Client: My target is an ArsR family transcriptional regulator from a Gemmatimonadales bacterium: MPPRDTLPGSDPGCAVCPPSTPDAGRPLSDEEAAIVARALAHPVRVEMIRRVGEASACYCGDLCQVLDLAQSTVSQHLKVLKEAGLVRGTRQGTAVCYCVEEARLQAFRRWAAGLMLEVDGRPAIPEPGEGTSPRHSPVEVRA

My starting design is a 70-residue minibinder: YTVNYDGLTKKQKKALAAFAISYFAAANGDDDDDLDDLDDLDDLDDDTMRDLVQEAARIFKEIDDILDGS

How does it sit?

Consultant: The binder's first helix lays Phe19 and Tyr23 along the target's Ala37 to Pro43. Its third helix sets Phe60, Ile63 and Leu67 against a hydrophobic surface including the target's Val46, Ile49 and Phe108, while its Asp64 and Asp68 pair with the target's Arg109. Its N-terminal loop follows the target's Leu115 to Leu117. All structures and binding effects here are computed predictions, not experimental measurements.

Client: What do Thr2Arg, Leu8Met and Tyr23Leu do together?

Consultant: Predicted affinity falls. The parent's Thr2 bonds backbone to backbone with the target's Leu117, Leu8 rests on Leu115, and Tyr23 covers Ala41, His42 and Pro43. The mutant has no reliable placement, and no single substitution can be blamed. The parent stays.

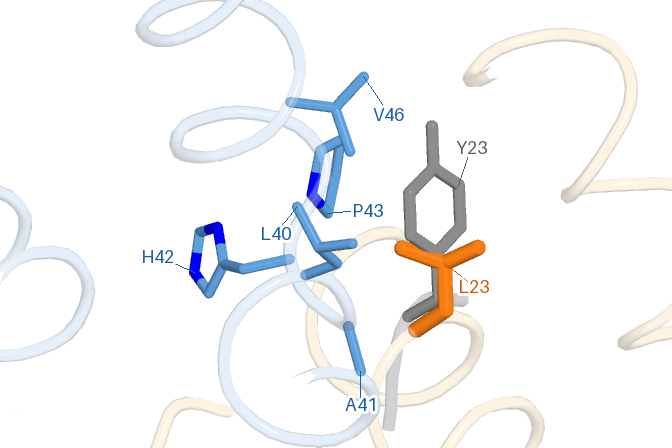
Tyr23Leu near the target's Ala41, His42 and Pro43, with the old side chain gray, the new orange and target residues blue. Each close-up shows one of several predicted models, with close polar atoms joined by dashes; the discussion ignores those that don't recur across predictions.

Client: And Leu35Tyr, in a binder loop?

Consultant: Predicted binding is essentially unchanged. Leucine lies against the target's Arg38, whereas tyrosine finds no lasting partner. That contact may be dispensable, though others shift too. The parent remains.

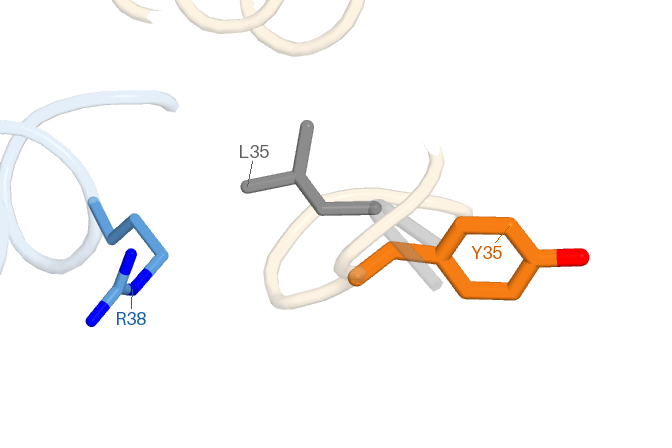
Leu35Tyr beside the target's Arg38.

Client: What about Tyr23Trp?

Consultant: Computed binding goes up. Tryptophan keeps the target's Ala41, His42 and Pro43 and also reaches Val46, so its larger ring may cover this patch more fully. The binder's Ser22 also moves its hydrogen bond from the target's Ala41 to Arg38. This becomes the parent.

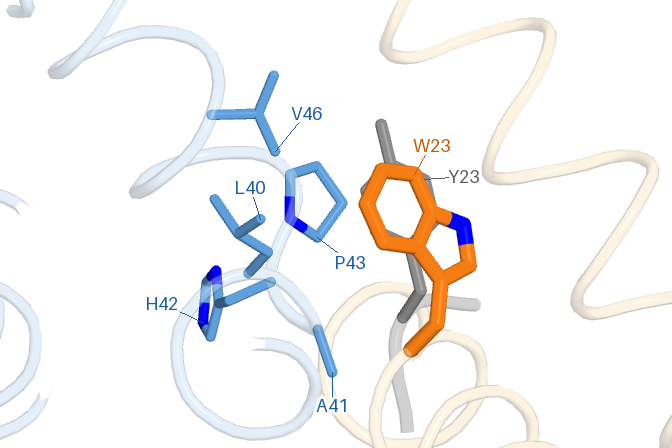
Tyr23Trp with the target's Ala41, His42, Pro43 and Val46.

Client: Suppose I add Tyr1Pro, Ala18Met and Phe19Met.

Consultant: The mutant scores above the parent and replaces it. In the first helix, Met18 lies against the target's Arg38, which alanine only grazes, plausibly using the arginine's hydrocarbon stem. Met19 keeps Ala37 and Ala41 but gives up Leu40. Pro1 largely lets go of the target's Met116, and Trp23 loses Val46. The credit cannot be divided here.

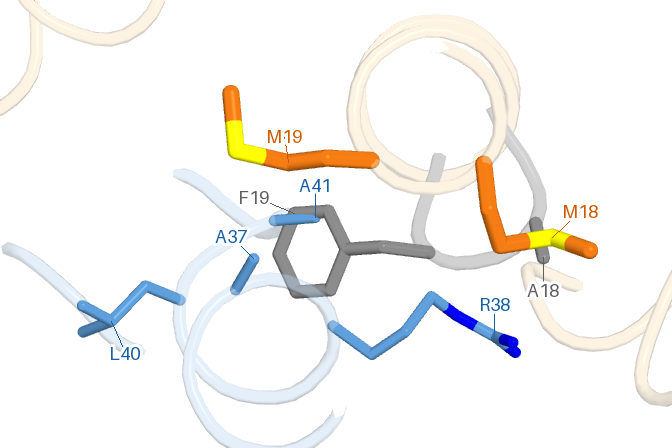
Phe19Met and Ala18Met near the target's Ala37, Arg38, Leu40 and Ala41.

Client: How does Ser22Lys fare?

Consultant: It is predicted to be tolerated, without gain, so serine stays. Serine's hydrogen bond to the target's Arg38 disappears, and lysine merely brushes Ala41. That bond seems to be optional.

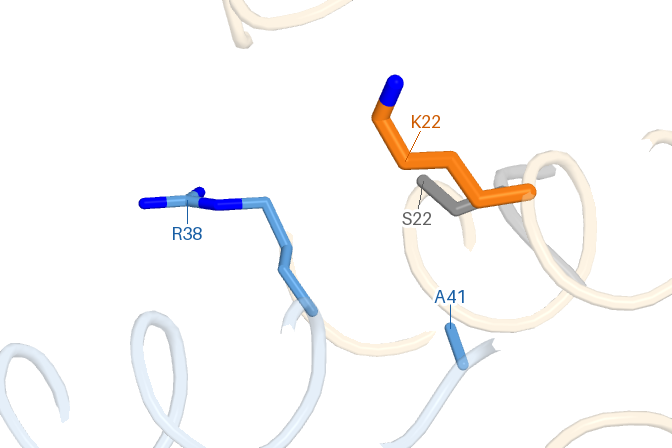
Ser22Lys near the target's Arg38 and Ala41.

Client: What if I go back with Met18Ala, Met19Phe and Trp23Tyr?

Consultant: Predicted affinity holds about level, and the parent stands. Ala18 loses the target's Arg38, Phe19 regains Leu40, and Tyr23 covers the same patch as tryptophan without its backbone bond to Ala41. Only Pro1 now differs from the start, which cautions against crediting the earlier gains firmly to these helix positions.

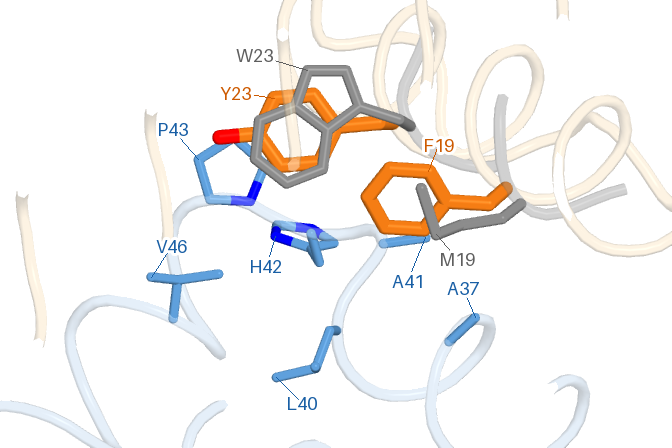
Trp23Tyr and Met19Phe with the target's Ala37 and Leu40 to Pro43.

Client: How about Leu8Phe, Ala26Lys and Leu67Lys?

Consultant: Predicted binding is sharply reduced, so all are dropped. In the parent, Leu8 meets the target's Leu115, Ala26 meets His42, and Leu67 nestles among Val46, Ile49, Arg50, Leu105 and Arg109. The mutant's position is too uncertain to read contacts from. A lysine among hydrophobic groups and arginines is a plausible culprit, but is not isolated.

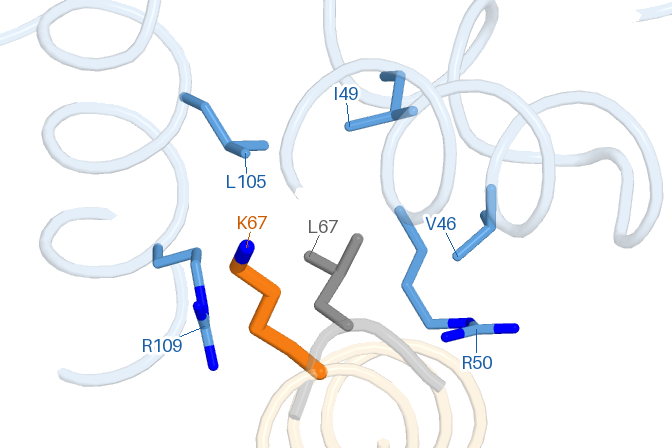
Leu67Lys, laid onto the earlier design's pose, among the target's Val46, Ile49, Arg50, Leu105 and Arg109.

Client: And Asn4Asp alone?

Consultant: Computed binding hardly moves. Both similarly shaped side chains rest against the target's Leu117, and the added charge appears to matter little in this loop. Asn4 is kept.

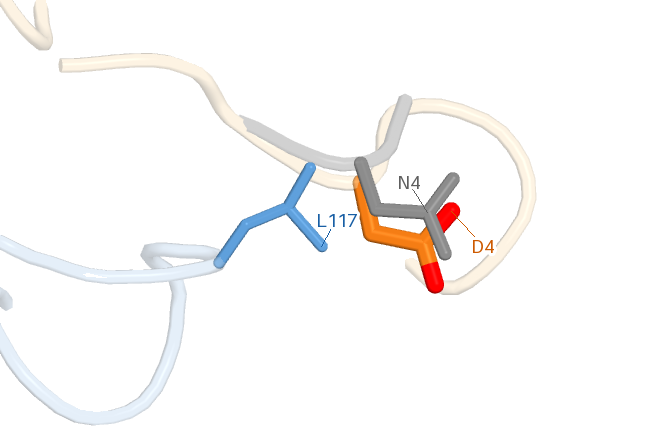
Asn4Asp beside the target's Leu117.

Client: What happens with Trp23Met, Glu62Trp and Asp64Glu?

Consultant: This mutant scores far below the parent and is discarded. Met23 still touches the target's Ala41 to Pro43 but lacks the backbone bond to Ala41. Trp62 reaches Pro43 and Val46, where glutamate has no steady partner, while Glu64 loses aspartate's salt bridge to Arg109. The lost ring, added bulk or broken charge pair could each contribute.

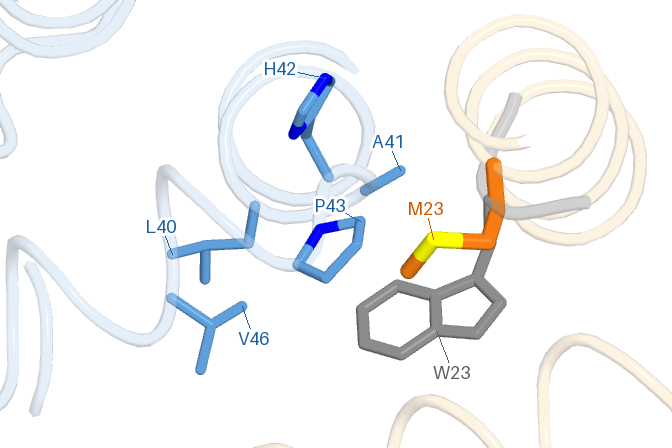
Trp23Met with the target's Ala41, His42 and Pro43.

Client: What of Thr2Asp with Ile66Val?

Consultant: Predicted binding is unchanged, or nearly so. Asp2 preserves the backbone bond to the target's Leu117 and also leans against it. In the third helix, the smaller Val66 still reaches the target's Val46 and Arg50. The parent carries on.

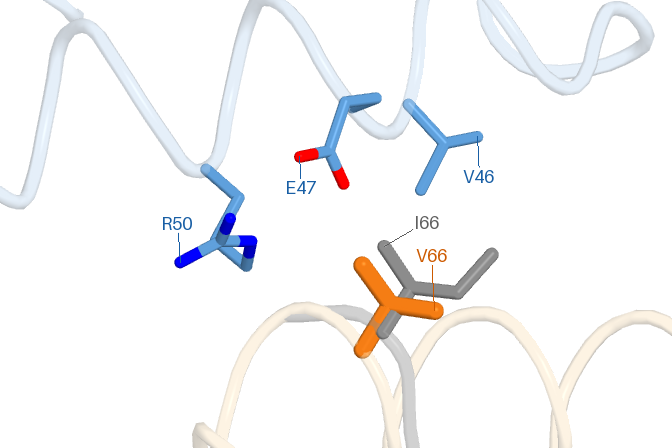
Ile66Val near the target's Val46, Glu47 and Arg50.

Client: And Lys11Leu with Ile66Leu?

Consultant: The pair scores about level with the parent, which stays. Leu11 trades lysine's salt bridge to the target's Glu31 for simple contact with Asp30 and Glu31. Leu66 keeps Val46 but leaves Arg50. Neither lost interaction looks essential.

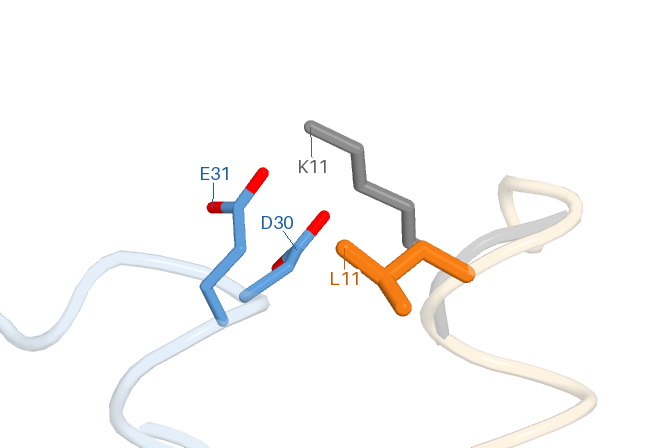
Lys11Leu by the target's Asp30 and Glu31, with the old binder laid onto the new pose.

Client: What does Leu67Asn do by itself?

Consultant: It is predicted to be damaging, so leucine stays. Asparagine abandons the target's Val46, Ile49, Arg50 and Leu105 and scarcely reaches Arg109. The binder's neighboring Asp68 also loses its salt bridge to that arginine. A polar amide probably cannot replace leucine against this largely nonpolar surface.

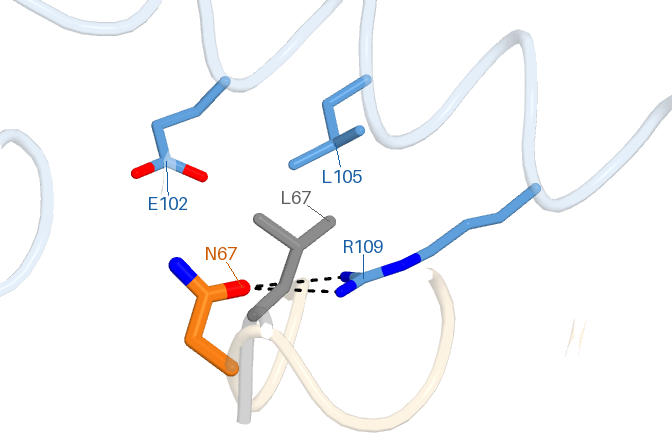
Leu67Asn near the target's Glu102, Leu105 and Arg109, with the old binder laid onto the new pose.

Client: How do Trp23Tyr, Phe60Ile and Glu62Asp compare?

Consultant: Predicted affinity is much the same, and none is adopted. Tyr23 covers the target's Ala41 to Pro43, without the backbone bond. Ile60 holds the target's Phe108 and Ala112 but loses Met116, suggesting that an aliphatic side chain can serve there. Neither acid at binder position 62 has a lasting contact.

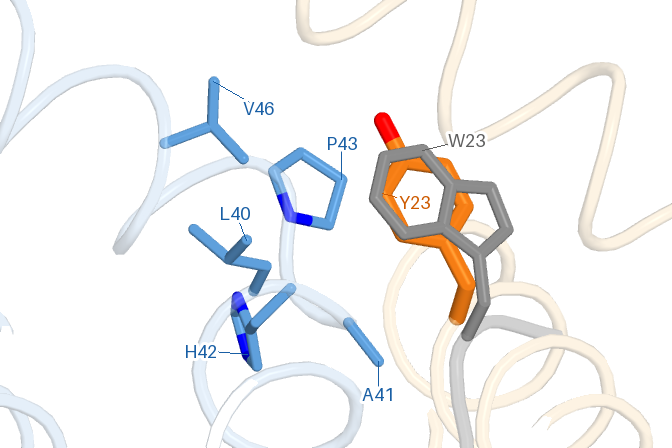
Trp23Tyr beside the target's Ala41, His42 and Pro43.

Client: What about Thr2Trp, Leu16Met and Lys61Leu?

Consultant: They are predicted to be tolerated but bring no gain, leaving the parent in place. Trp2 retains the bond to the target's Leu117, understandably, since it uses the backbone. Met16 keeps the target's Leu115 but loses Trp111, which the binder's Phe60 picks up. Leu61 only skims the target's Ile125, and lysine has no steady partner.

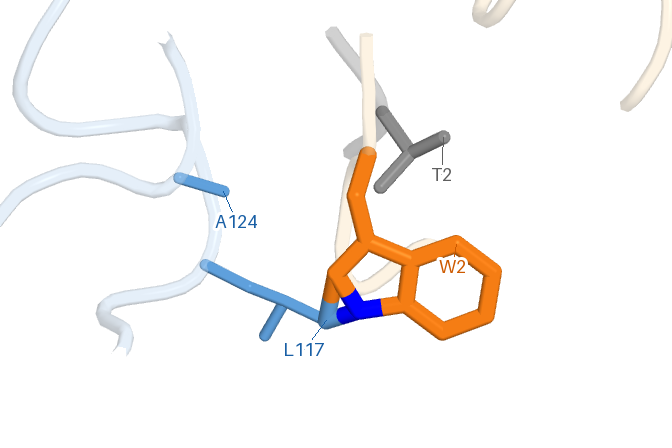
Thr2Trp near the target's Leu117 and Ala124.

Client: And Asn4Ile with Leu67Asp?

Consultant: Computed binding goes down steeply, and both are rejected. The binder shifts, and Ile4 exchanges contact with the target's Leu117 for a backbone bond to Leu115. Asp67 forms a salt bridge with the target's Arg109 but gives up leucine's hydrophobic contacts. That loss is the likelier cause, given Leu67Asn, though Ile4 may contribute.

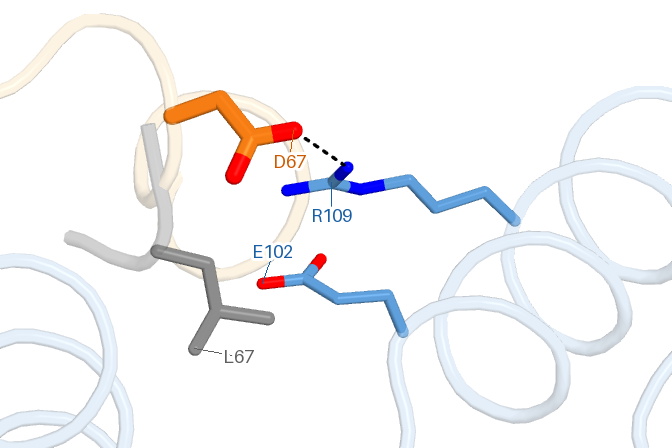
Leu67Asp near the target's Glu102 and Arg109, with the old binder laid onto the new pose.

Client: What do Asp30Val and Asp64Glu do?

Consultant: Predicted binding is improved, and both are carried forward. Binder position 30, in a loop, has no lasting target contact before or after. Glu64 keeps the salt bridge to the target's Arg109 this time, so glutamate need not break it. The binder's Ile66 gains contact with the target's Glu47 and a backbone hydrogen bond to Arg50, while Leu67 loses Leu105 and Arg109. These contacts do not clearly explain the gain.

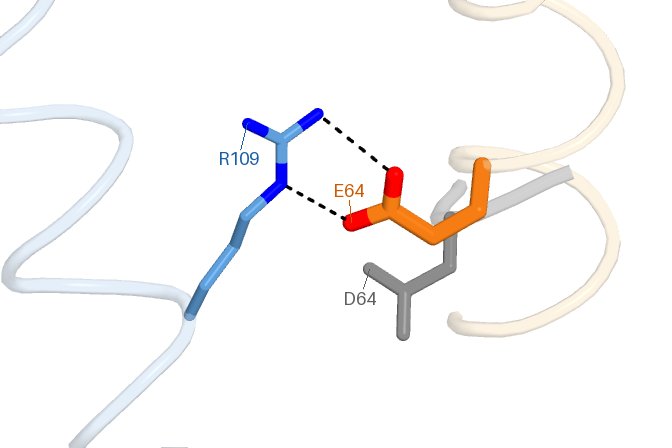
Asp64Glu with the target's Arg109.

Client: Which design is best overall?

Consultant: That last mutant, which scores far above the start and has a confidently modelled interface. It carries Tyr1Pro, Ala18Met, Phe19Met, Tyr23Trp, Asp30Val and Asp64Glu: PTVNYDGLTKKQKKALAMMAISWFAAANGVDDDDLDDLDDLDDLDDDTMRDLVQEAARIFKEIEDILDGS

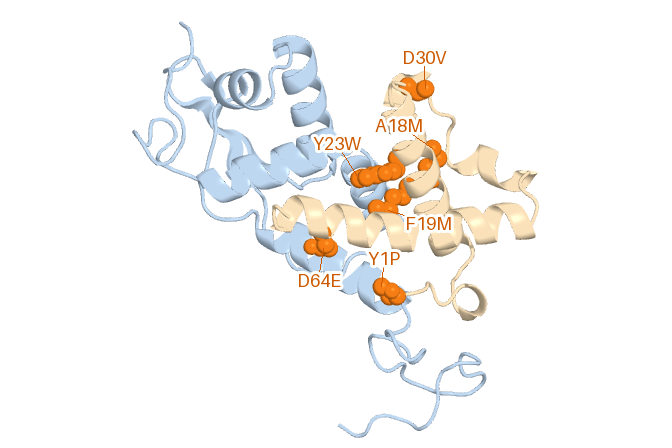
The final complex, with the target pale blue, the binder pale orange and side chains that differ from the start as orange spheres.

Client: So what does this target want from a binder?

Consultant: The predictions favor hydrophobic coverage from the first and third helices. The clearest case is leucine at binder position 67, against the target's Val46, Ile49 and Arg50. Position 23 suits an aromatic ring over the target's Ala41 to Pro43, with tryptophan ahead of tyrosine when compared alone. Nonpolar side chains at binder positions 16, 19, 60, 63 and 66 fill out the interface, with some latitude wherever varied. An acid at 64 pairs with the target's Arg109, and position 2 accepts quite different side chains while its backbone holds the target's Leu117.

The predictions argue against polar or charged residues at 67, even one that gains a salt bridge. Losing the ring at 23 also looks risky, though that evidence comes only from combined substitutions.